Biochemist: The target is the toxin RelG from Bacillota, or possibly one domain of it: MRYNVVFSKTALKQLKKMDNYTKLMLVNWIEKNLGNCEDPRIYGKALKGNLKNQWRYRVGDYRILCNIEDDKLIILVINVGHRREIYK

The starting binder is a nanobody, numbered sequentially along its chain rather than by an antibody scheme: QVQLQESGGGLVQAGGSLRLSCAASGRTDDIDSNGWFRKAPGKEREFVAAIDSLGVLTYYADSVKGRFAFSRDNAKNTVYLQMNSLKPEDTAVYYCVAQRAGLITLQQPELFDYWGQGTQVTVSS

The predicted pose of the binder on its target:
């Protein structure tokens, strides 16, 4: 069972505003660790302790917020941003 | 409906280059991503490249990374595939595709709603 990553338009707009180095670093991390993965939860944490579908990943000072749709095998990237700016 | 029309295919010697174009018409505001697939005789359709609607992310099959470049011109509703350092194994019919969902890192043909008629690329040695 392999998951696919989908980027929301919000996440794409956030990536577009980043410098090229940061954008490539984050996208490469997502592709390496989440692209075609069998266990999307291994490298992250639940956004809230008992929620299994709302997942957060940490890459340096950046955060990647996802909704995991297990029935569709989709990891939906909702937000990508610096840790102090991601809460919106 | 969306119509996709490819152009730019043809015959080229190994090591050469071609630039494929795909013009979209109709209800193009429904398109969230574009891609290219190719089909060689006796093989299944193969993912080549994909680009999101904002041009922020591009994805390539491993077999074409570093040789092909995918870009878009939203003012013209057109996407381009620059194919460099072509090899005989690149010979195929190339299909422009579009989907209404966001970009997906693992690109399967079933995920694309719209398909062009295809353009032949033939690479001779």

Which site are we discussing?

Structural biologist: A surface of RelG that combines strand residues (Asn4 to Ser8, Glu69, Ile74, Leu76) with helical ones (Lys9, Leu12, Lys13, Leu15, Lys16, Lys23, Val27, Glu31, Lys72). Every structure and outcome here is computed, and none is measured. The starting design, our first incumbent or best design so far, has no reliable pose on the target.

Biochemist: Then Leu103, in the binder's CDR3, has no known partner. Is predicted binding gained or reduced with L103N?

Structural biologist: Reduced. This mutant also lacks a reliable pose, so contacts cannot explain why the small polar amide does worse. Leucine stays.

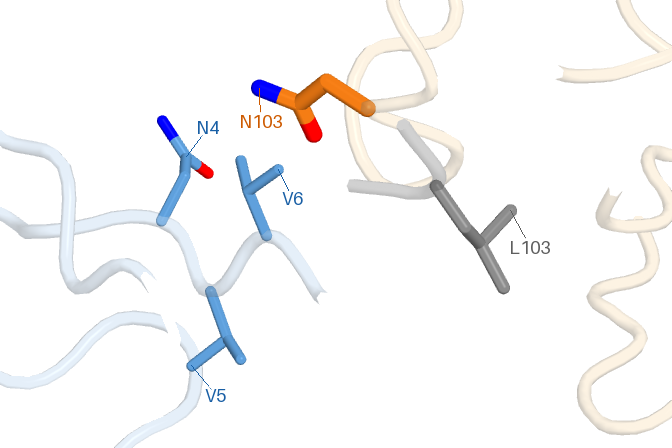
L103N near target Asn4, Val5 and Val6, with the old side chain gray, the new one orange and target residues blue. Dashes in these pictures mark polar contacts in a single prediction; only those that persist from model to model count as bonds in the text.

Biochemist: L57Y+Y59W enlarges two CDR2 residues, neither with assignable contacts. Does the mutant show enhanced predicted affinity over the incumbent?

Structural biologist: No, diminished. There is still no dependable placement, and I cannot separate the effects of the two edits. Neither is kept.

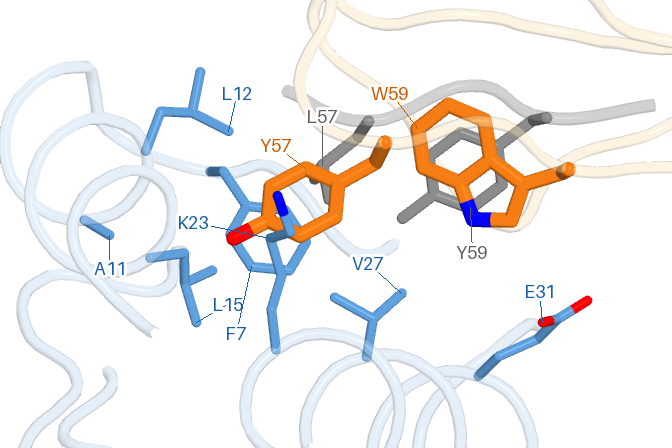
L57Y+Y59W with target Phe7, Leu12, Val27 and Glu31.

Biochemist: D32N+G55D+Q108L+L111Y spans all three CDRs, again with no prior contacts to go on. If we make it, do we lose predicted affinity?

Structural biologist: No, we gain it, and a credible pose appears. Binder Asn32 hydrogen-bonds to target Lys9, and binder Tyr111 lies against target Asn4. Asp55 and Leu108 have no consistent partner. The new contacts may help settle the loops, but no single edit can take the credit. All four go into the new incumbent.

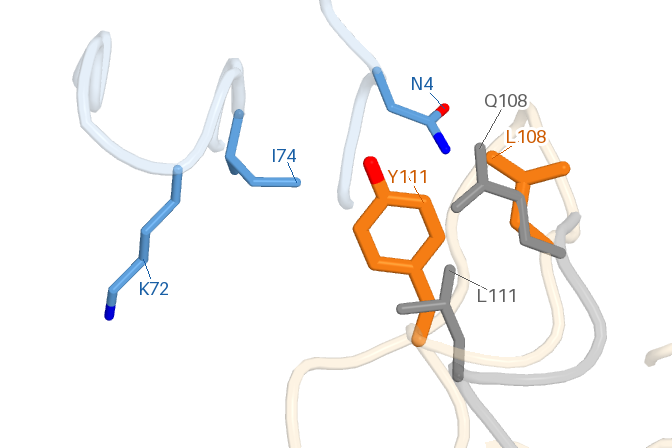
L111Y and Q108L with target Asn4, Lys72 and Ile74.

Biochemist: Ile104 in CDR3 rests on target Asn4 and Val6. Would you classify I104L as affinity-enhancing, affinity-reducing or neutral in the model?

Structural biologist: Neutral. Leucine touches the same two residues, although binder Tyr111 loses its contact with Asn4. In this pose either hydrophobic isomer seems adequate. We keep isoleucine.

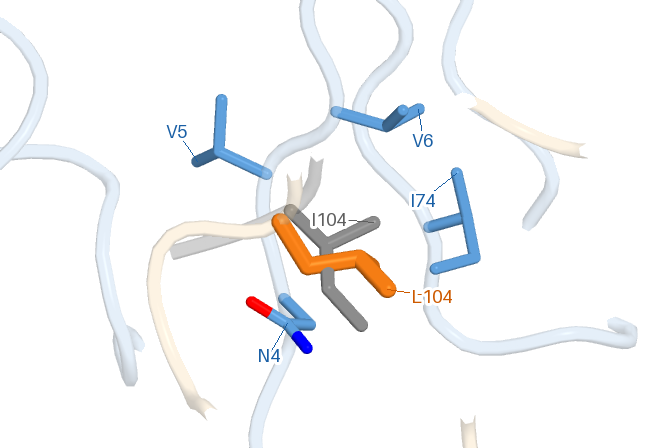
I104L with target Asn4, Val5, Val6 and Ile74.

Biochemist: Also in CDR3, Gly102 grazes target Val6 and Phe7, while Tyr111 meets Asn4. Is computed binding gained or reduced with G102V+Y111K?

Structural biologist: Greatly reduced, and the pose becomes uncertain. Valine may crowd the strand or restrict a loop that needs glycine's flexibility, while lysine replaces a flat ring with a mobile charge. Either could be responsible, and both are dropped.

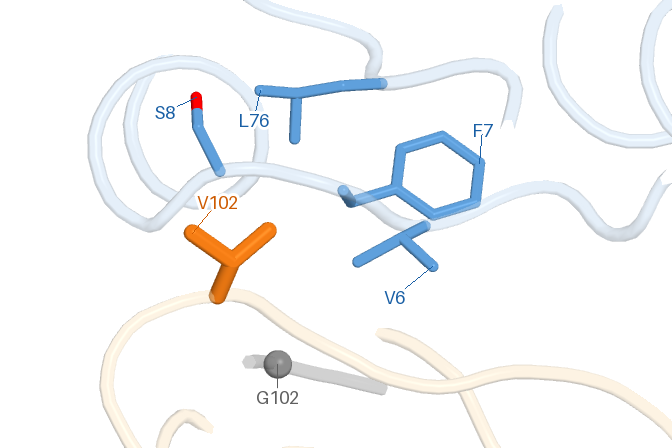
G102V with target Val6, Phe7, Ser8 and Leu76.

Biochemist: Leu54 in CDR2 sits against target Leu12 and Lys13, with a backbone hydrogen bond to Lys16. Leu106 in CDR3 contacts target Asn4 and makes a backbone hydrogen bond to it. Does L54T+L106I enhance predicted affinity over the incumbent?

Structural biologist: No, it is sharply diminished, with no trustworthy pose. Both replacements branch right beside the backbone, which might disturb those bonds, and threonine offers less hydrophobic surface. Both leucines stay.

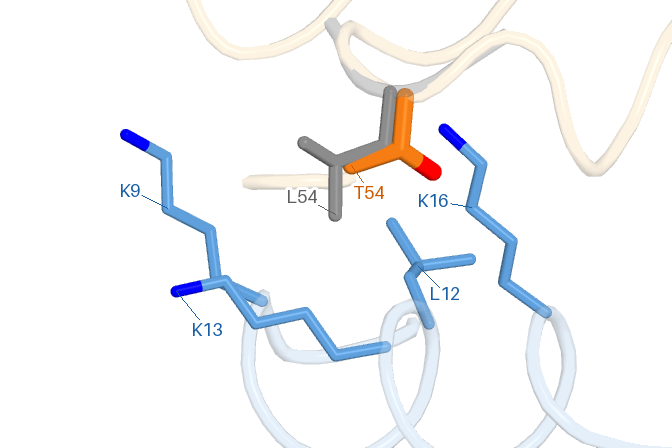
L54T with target Lys9, Leu12, Lys13 and Lys16.

Biochemist: Binder Asn32 bonds to target Lys9, binder Asp52 and Leu54 both touch target Leu12, and binder Tyr59 leans on and hydrogen-bonds to target Glu31. If we make N32G+D52P+L54M+Y59F, do we lose modelled affinity?

Structural biologist: Yes, it falls steeply, and the binder can no longer be placed reliably. Glycine removes an amide, phenylalanine removes a hydroxyl, and proline may distort CDR2. With so many possible causes, this says little about methionine at 54. The incumbent stands.

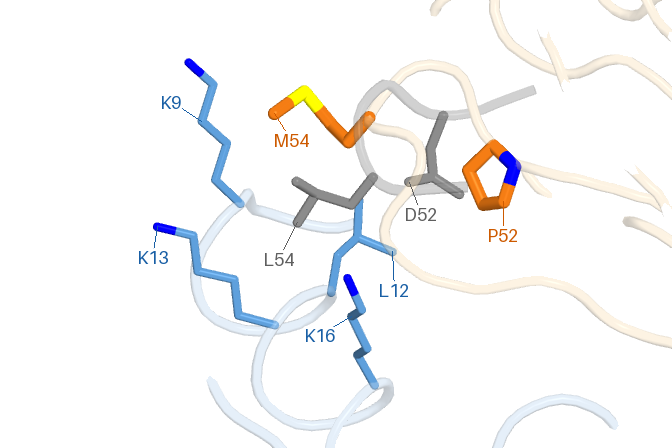
L54M and D52P with target Lys9, Leu12, Lys13 and Lys16.

Biochemist: The backbone of binder Leu103 hydrogen-bonds to the backbone of target Phe7. How do the predictions classify L103K: enhancing, reducing or neutral?

Structural biologist: Affinity-reducing, with no secure pose. Lysine could make the same backbone bond, so that contact does not explain the loss. The side chain evidently matters too, and we retain leucine.

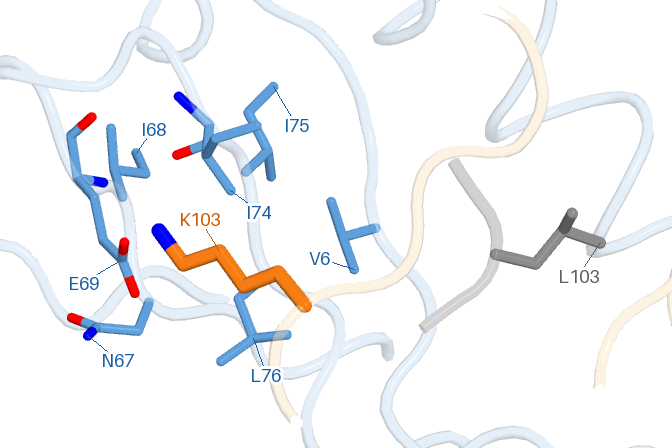
L103K with target Val6, Glu69, Ile74 and Leu76, the two designs superimposed.

Biochemist: In CDR2, Ser53 brushes target Lys9, and Leu57 nestles among target Phe7, Leu12 and Val27. Binder Leu103 and Tyr111 contact the strand at Phe7 and Asn4. Is predicted binding gained or reduced with S53N+L57W+L103T+Y111G?

Structural biologist: Much reduced, and the placement is unresolved. Tryptophan may be too large for that hydrophobic patch, and glycine removes the ring at 111, but the effects are entangled. Nothing carries forward.

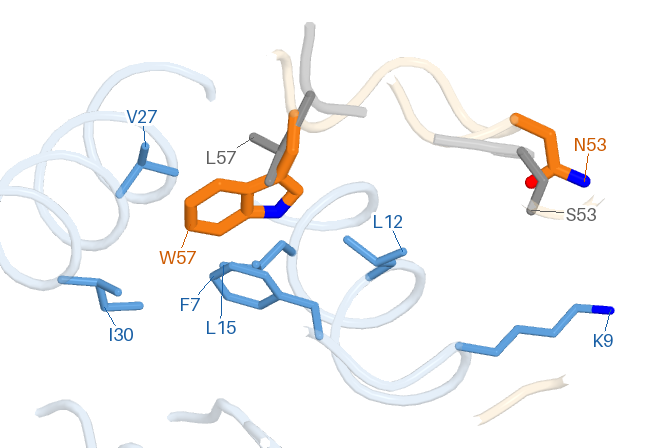
L57W and S53N with target Phe7, Lys9, Leu12 and Val27.

Biochemist: D52V+S53D+Y59I+I104Q changes the binder residues that touch target Leu12, Lys9, Glu31 and the Asn4/Val6 pair, respectively. Is this mutant's computed affinity enhanced over the incumbent's?

Structural biologist: No, heavily diminished, and no convincing pose remains. Isoleucine cannot replace tyrosine's hydrogen bond to Glu31, and glutamine puts a polar group at a hydrophobic contact. Both are plausible costs, neither isolated. The mutant is set aside.

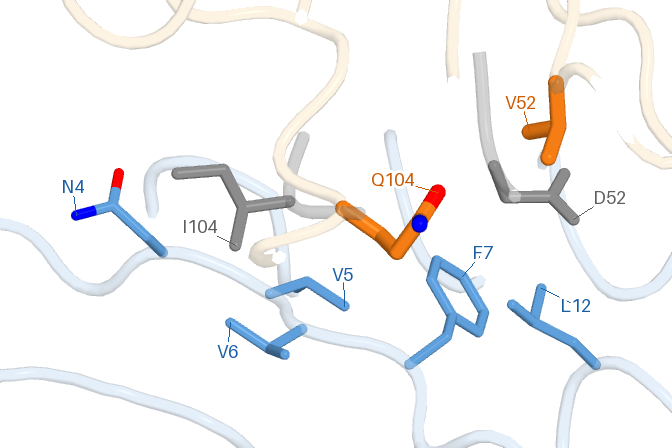
I104Q and D52V with target Asn4, Val6, Phe7 and Leu12.

Biochemist: Take binder Leu54 alone, with its packing on target Leu12 and Lys13 and its backbone bond to Lys16. If we make L54G, do we lose predicted affinity?

Structural biologist: Yes, a great deal, along with any reliable pose. Here one edit is responsible. Leucine probably anchors CDR2 by covering Leu12 and the hydrocarbon stem of Lys13, whereas glycine offers no side chain and loosens the backbone. Leu54 stays.

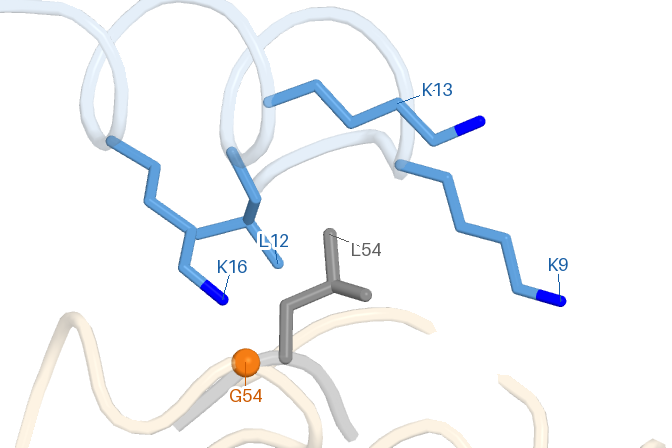
L54G with target Lys9, Leu12, Lys13 and Lys16.

Biochemist: Binder Tyr111 lies against target Asn4. In the model, is Y111V affinity-enhancing, affinity-reducing or neutral?

Structural biologist: Affinity-reducing, and the pose is in doubt. The Asn4 contact is unlikely to be the whole reason, since I104L loses it without a clear cost. Tyrosine may also support the shape of CDR3. We keep it.

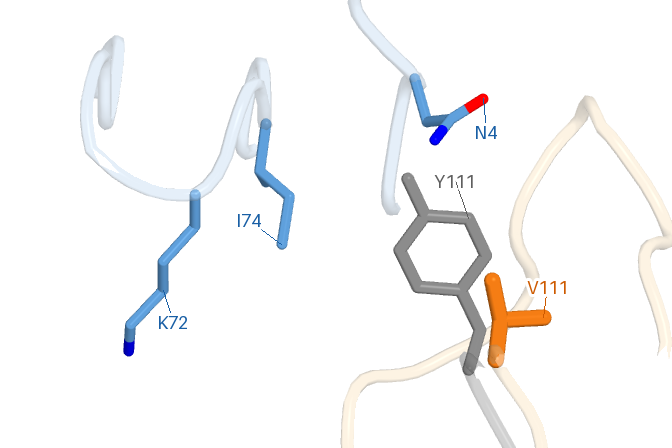
Y111V with target Asn4, Lys72 and Ile74.

Biochemist: Binder Leu54 sits on the target's helix at Leu12 and Lys13, and binder Leu103 pairs with the strand at Phe7. Is modelled binding gained or reduced with L54I+L103D?

Structural biologist: Severely reduced, with no dependable placement. Isoleucine may fit the helix differently, and aspartate brings a negative charge near target Glu69. I cannot apportion the loss, and both edits are discarded.

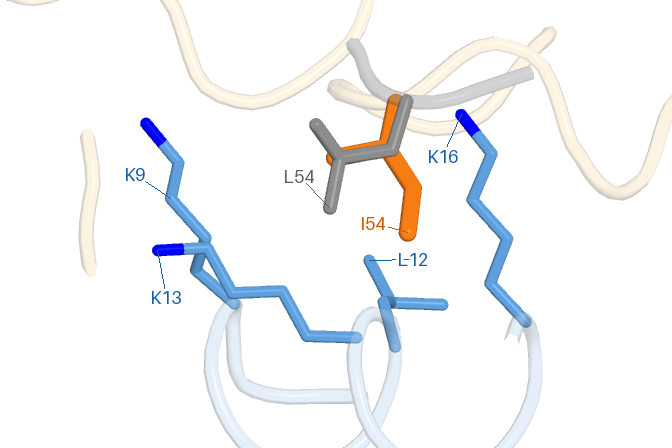
L54I with target Lys9, Leu12, Lys13 and Lys16, the two designs superimposed.

Biochemist: Thr105 in CDR3 hydrogen-bonds to target Asn4, pairs backbone to backbone with Val5, and contacts Val5 and Phe7. Does T105Q show enhanced predicted affinity over the incumbent?

Structural biologist: Yes, greatly enhanced, and the pose shifts. Gln105 rests on target Val6 instead. Binder Leu54 gains contact with target Lys9, binder Val56 with Lys23, and binder Leu103 with Val6. Meanwhile Leu103 gives up its backbone bond to Phe7, and binder Ile104 leaves Asn4 and Val6. I infer that the gain comes from reseating the interface more than from any one glutamine contact. This is the new incumbent.

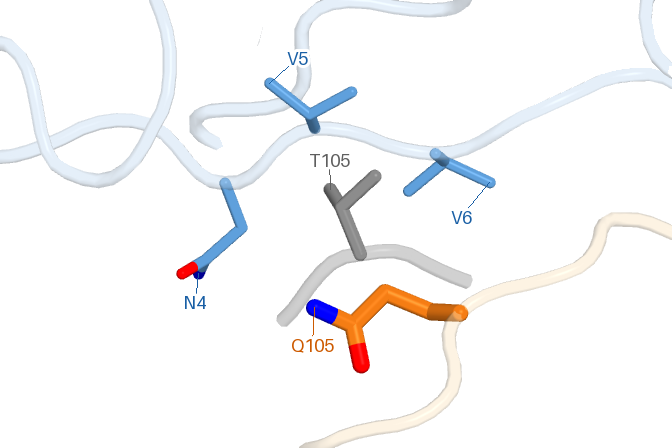
T105Q with target Asn4, Val5 and Val6, the two designs superimposed.

Biochemist: Binder Leu103, Gln105 and Tyr111 now all touch target Val6, with Leu103 also reaching Leu76. Binder Tyr59 still bonds to target Glu31. If we make Y59R+L103I+Q105M+Y111F, do we lose computed affinity?

Structural biologist: Yes, it drops sharply, and the pose is no longer credible. Arginine might seem to suit Glu31, but it lacks tyrosine's shape, and the other edits alter three residues around Val6 at once. The cause is unresolved, and none is adopted.

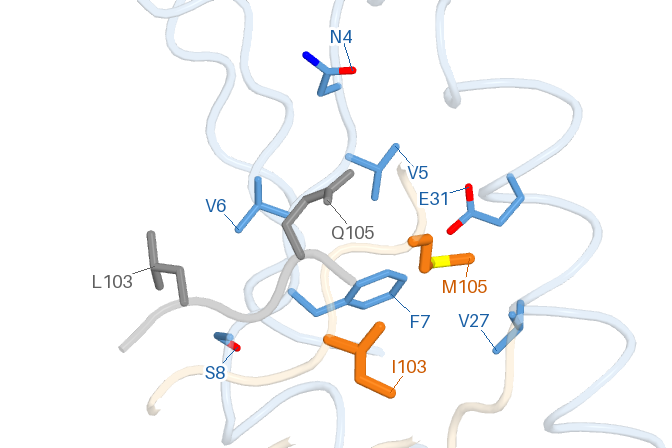
Q105M and L103I with target Val5, Val6, Phe7 and Ser8, the two designs superimposed.

Biochemist: In CDR3, Arg100 has no lasting target contact, while Leu103 covers target Val6 and Leu76. How is R100T+L103R classified in the predictions: enhancing, reducing or neutral?

Structural biologist: Affinity-enhancing. Arg103 keeps both packing contacts and adds a salt bridge to target Glu69, despite the like charge of target Lys72 nearby. Thr100 has no consistent partner. Arginine's long stem and charged tip plausibly suit this mixed surface, though neither edit is tested alone. The lysine mutant at 103 precedes the pose shift, so it is not a direct comparison. Both edits join the incumbent.

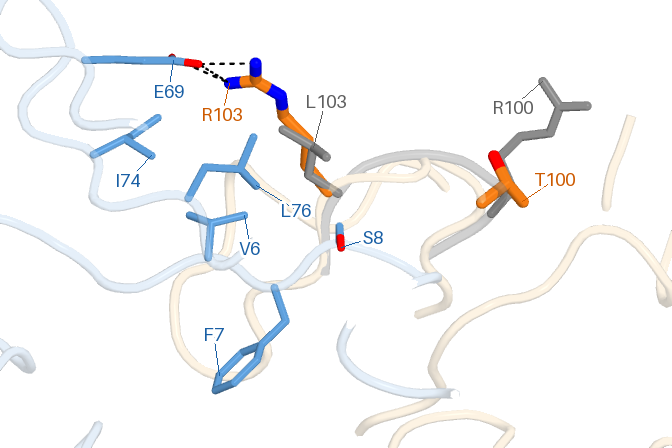
L103R and R100T with target Val6, Glu69, Ile74 and Leu76.

Biochemist: Binder Leu57 sits among target Phe7, Leu12 and Val27, and binder Tyr59 both touches and hydrogen-bonds to Glu31. Is predicted binding gained or reduced with L57F+Y59W?

Structural biologist: Strongly reduced. Phe57 touches the same three residues, and Trp59 still meets Glu31, but without the hydrogen bond. That missing bond or the added bulk could account for it. Leu57 and Tyr59 stay.

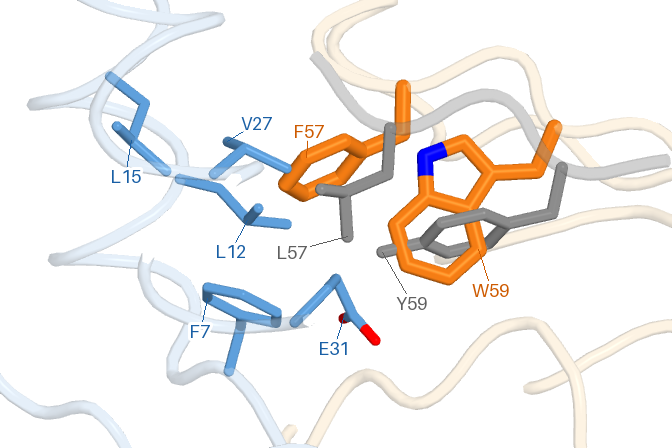
L57F+Y59W with target Phe7, Leu12, Val27 and Glu31.

Biochemist: Asp55 in CDR2 only skims target Lys16 and Lys23, and binder Tyr111 rests on Val6. Does D55N+Y111S enhance modelled affinity over the incumbent?

Structural biologist: No, it is much diminished. Asn55 skims the same lysines, while Ser111 makes no persistent target contact. Losing the ring probably costs something, as valine at 111 also suggests, but losing a negative charge near two lysines may too. Neither edit is kept.

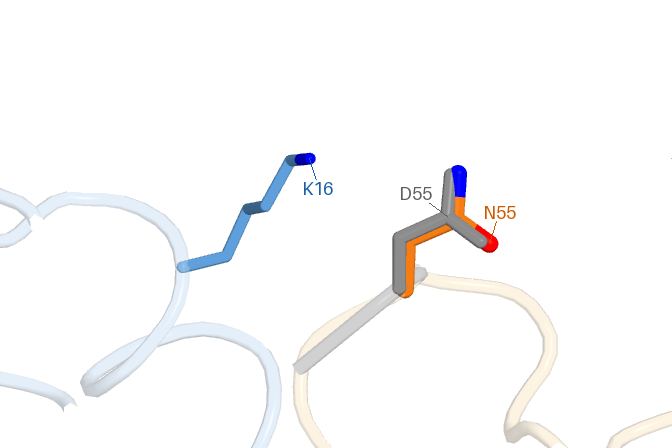
D55N with target Lys16.

Biochemist: Which design is best overall?

Structural biologist: The one carrying D32N+G55D+R100T+L103R+T105Q+Q108L+L111Y, which has a confidently modelled interface and is predicted to bind far better than the start: QVQLQESGGGLVQAGGSLRLSCAASGRTDDINSNGWFRKAPGKEREFVAAIDSLDVLTYYADSVKGRFAFSRDNAKNTVYLQMNSLKPEDTAVYYCVAQTAGRIQLQLPEYFDYWGQGTQVTVSS

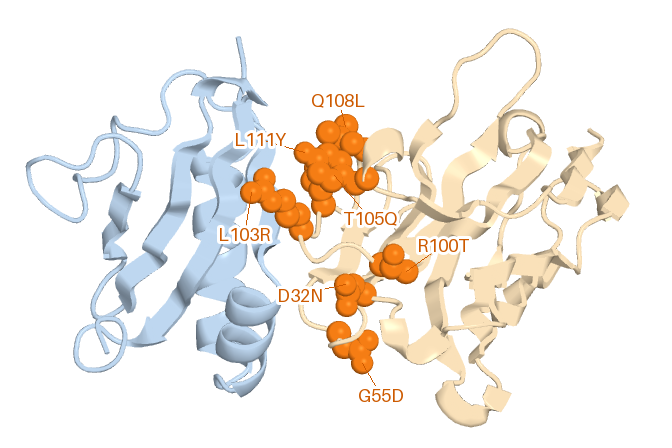
The final complex, with the target pale blue, the binder pale orange and side chains that differ from the start as orange spheres.

Biochemist: So what does this target want from a binder?

Structural biologist: On the helical side, the predictions favor medium-sized aliphatic residues in CDR2. Binder Leu54, Val56 and Leu57 converge on target Leu12 and between them reach Phe7, Lys13, Leu15, Lys16, Lys23 and Val27. Around them, binder Asp52 also touches Leu12, and binder Asn32 and Tyr59 hydrogen-bond to target Lys9 and Glu31.

Along the strand, they favor glutamine at binder position 105, the clearest single gain, and tyrosine at 111, both against target Val6. Arginine at 103 combines hydrophobic packing with a salt bridge to target Glu69. Binder Ile104 pairs with the backbone of target Phe7 and touches Lys9 and Leu12, while binder Leu108 covers target Asn4.

The predictions argue against removing the side chain at binder position 54 or shrinking the one at 111. They also disfavor aromatic rings at 57 and replacing Tyr59, although that evidence comes only from combined edits.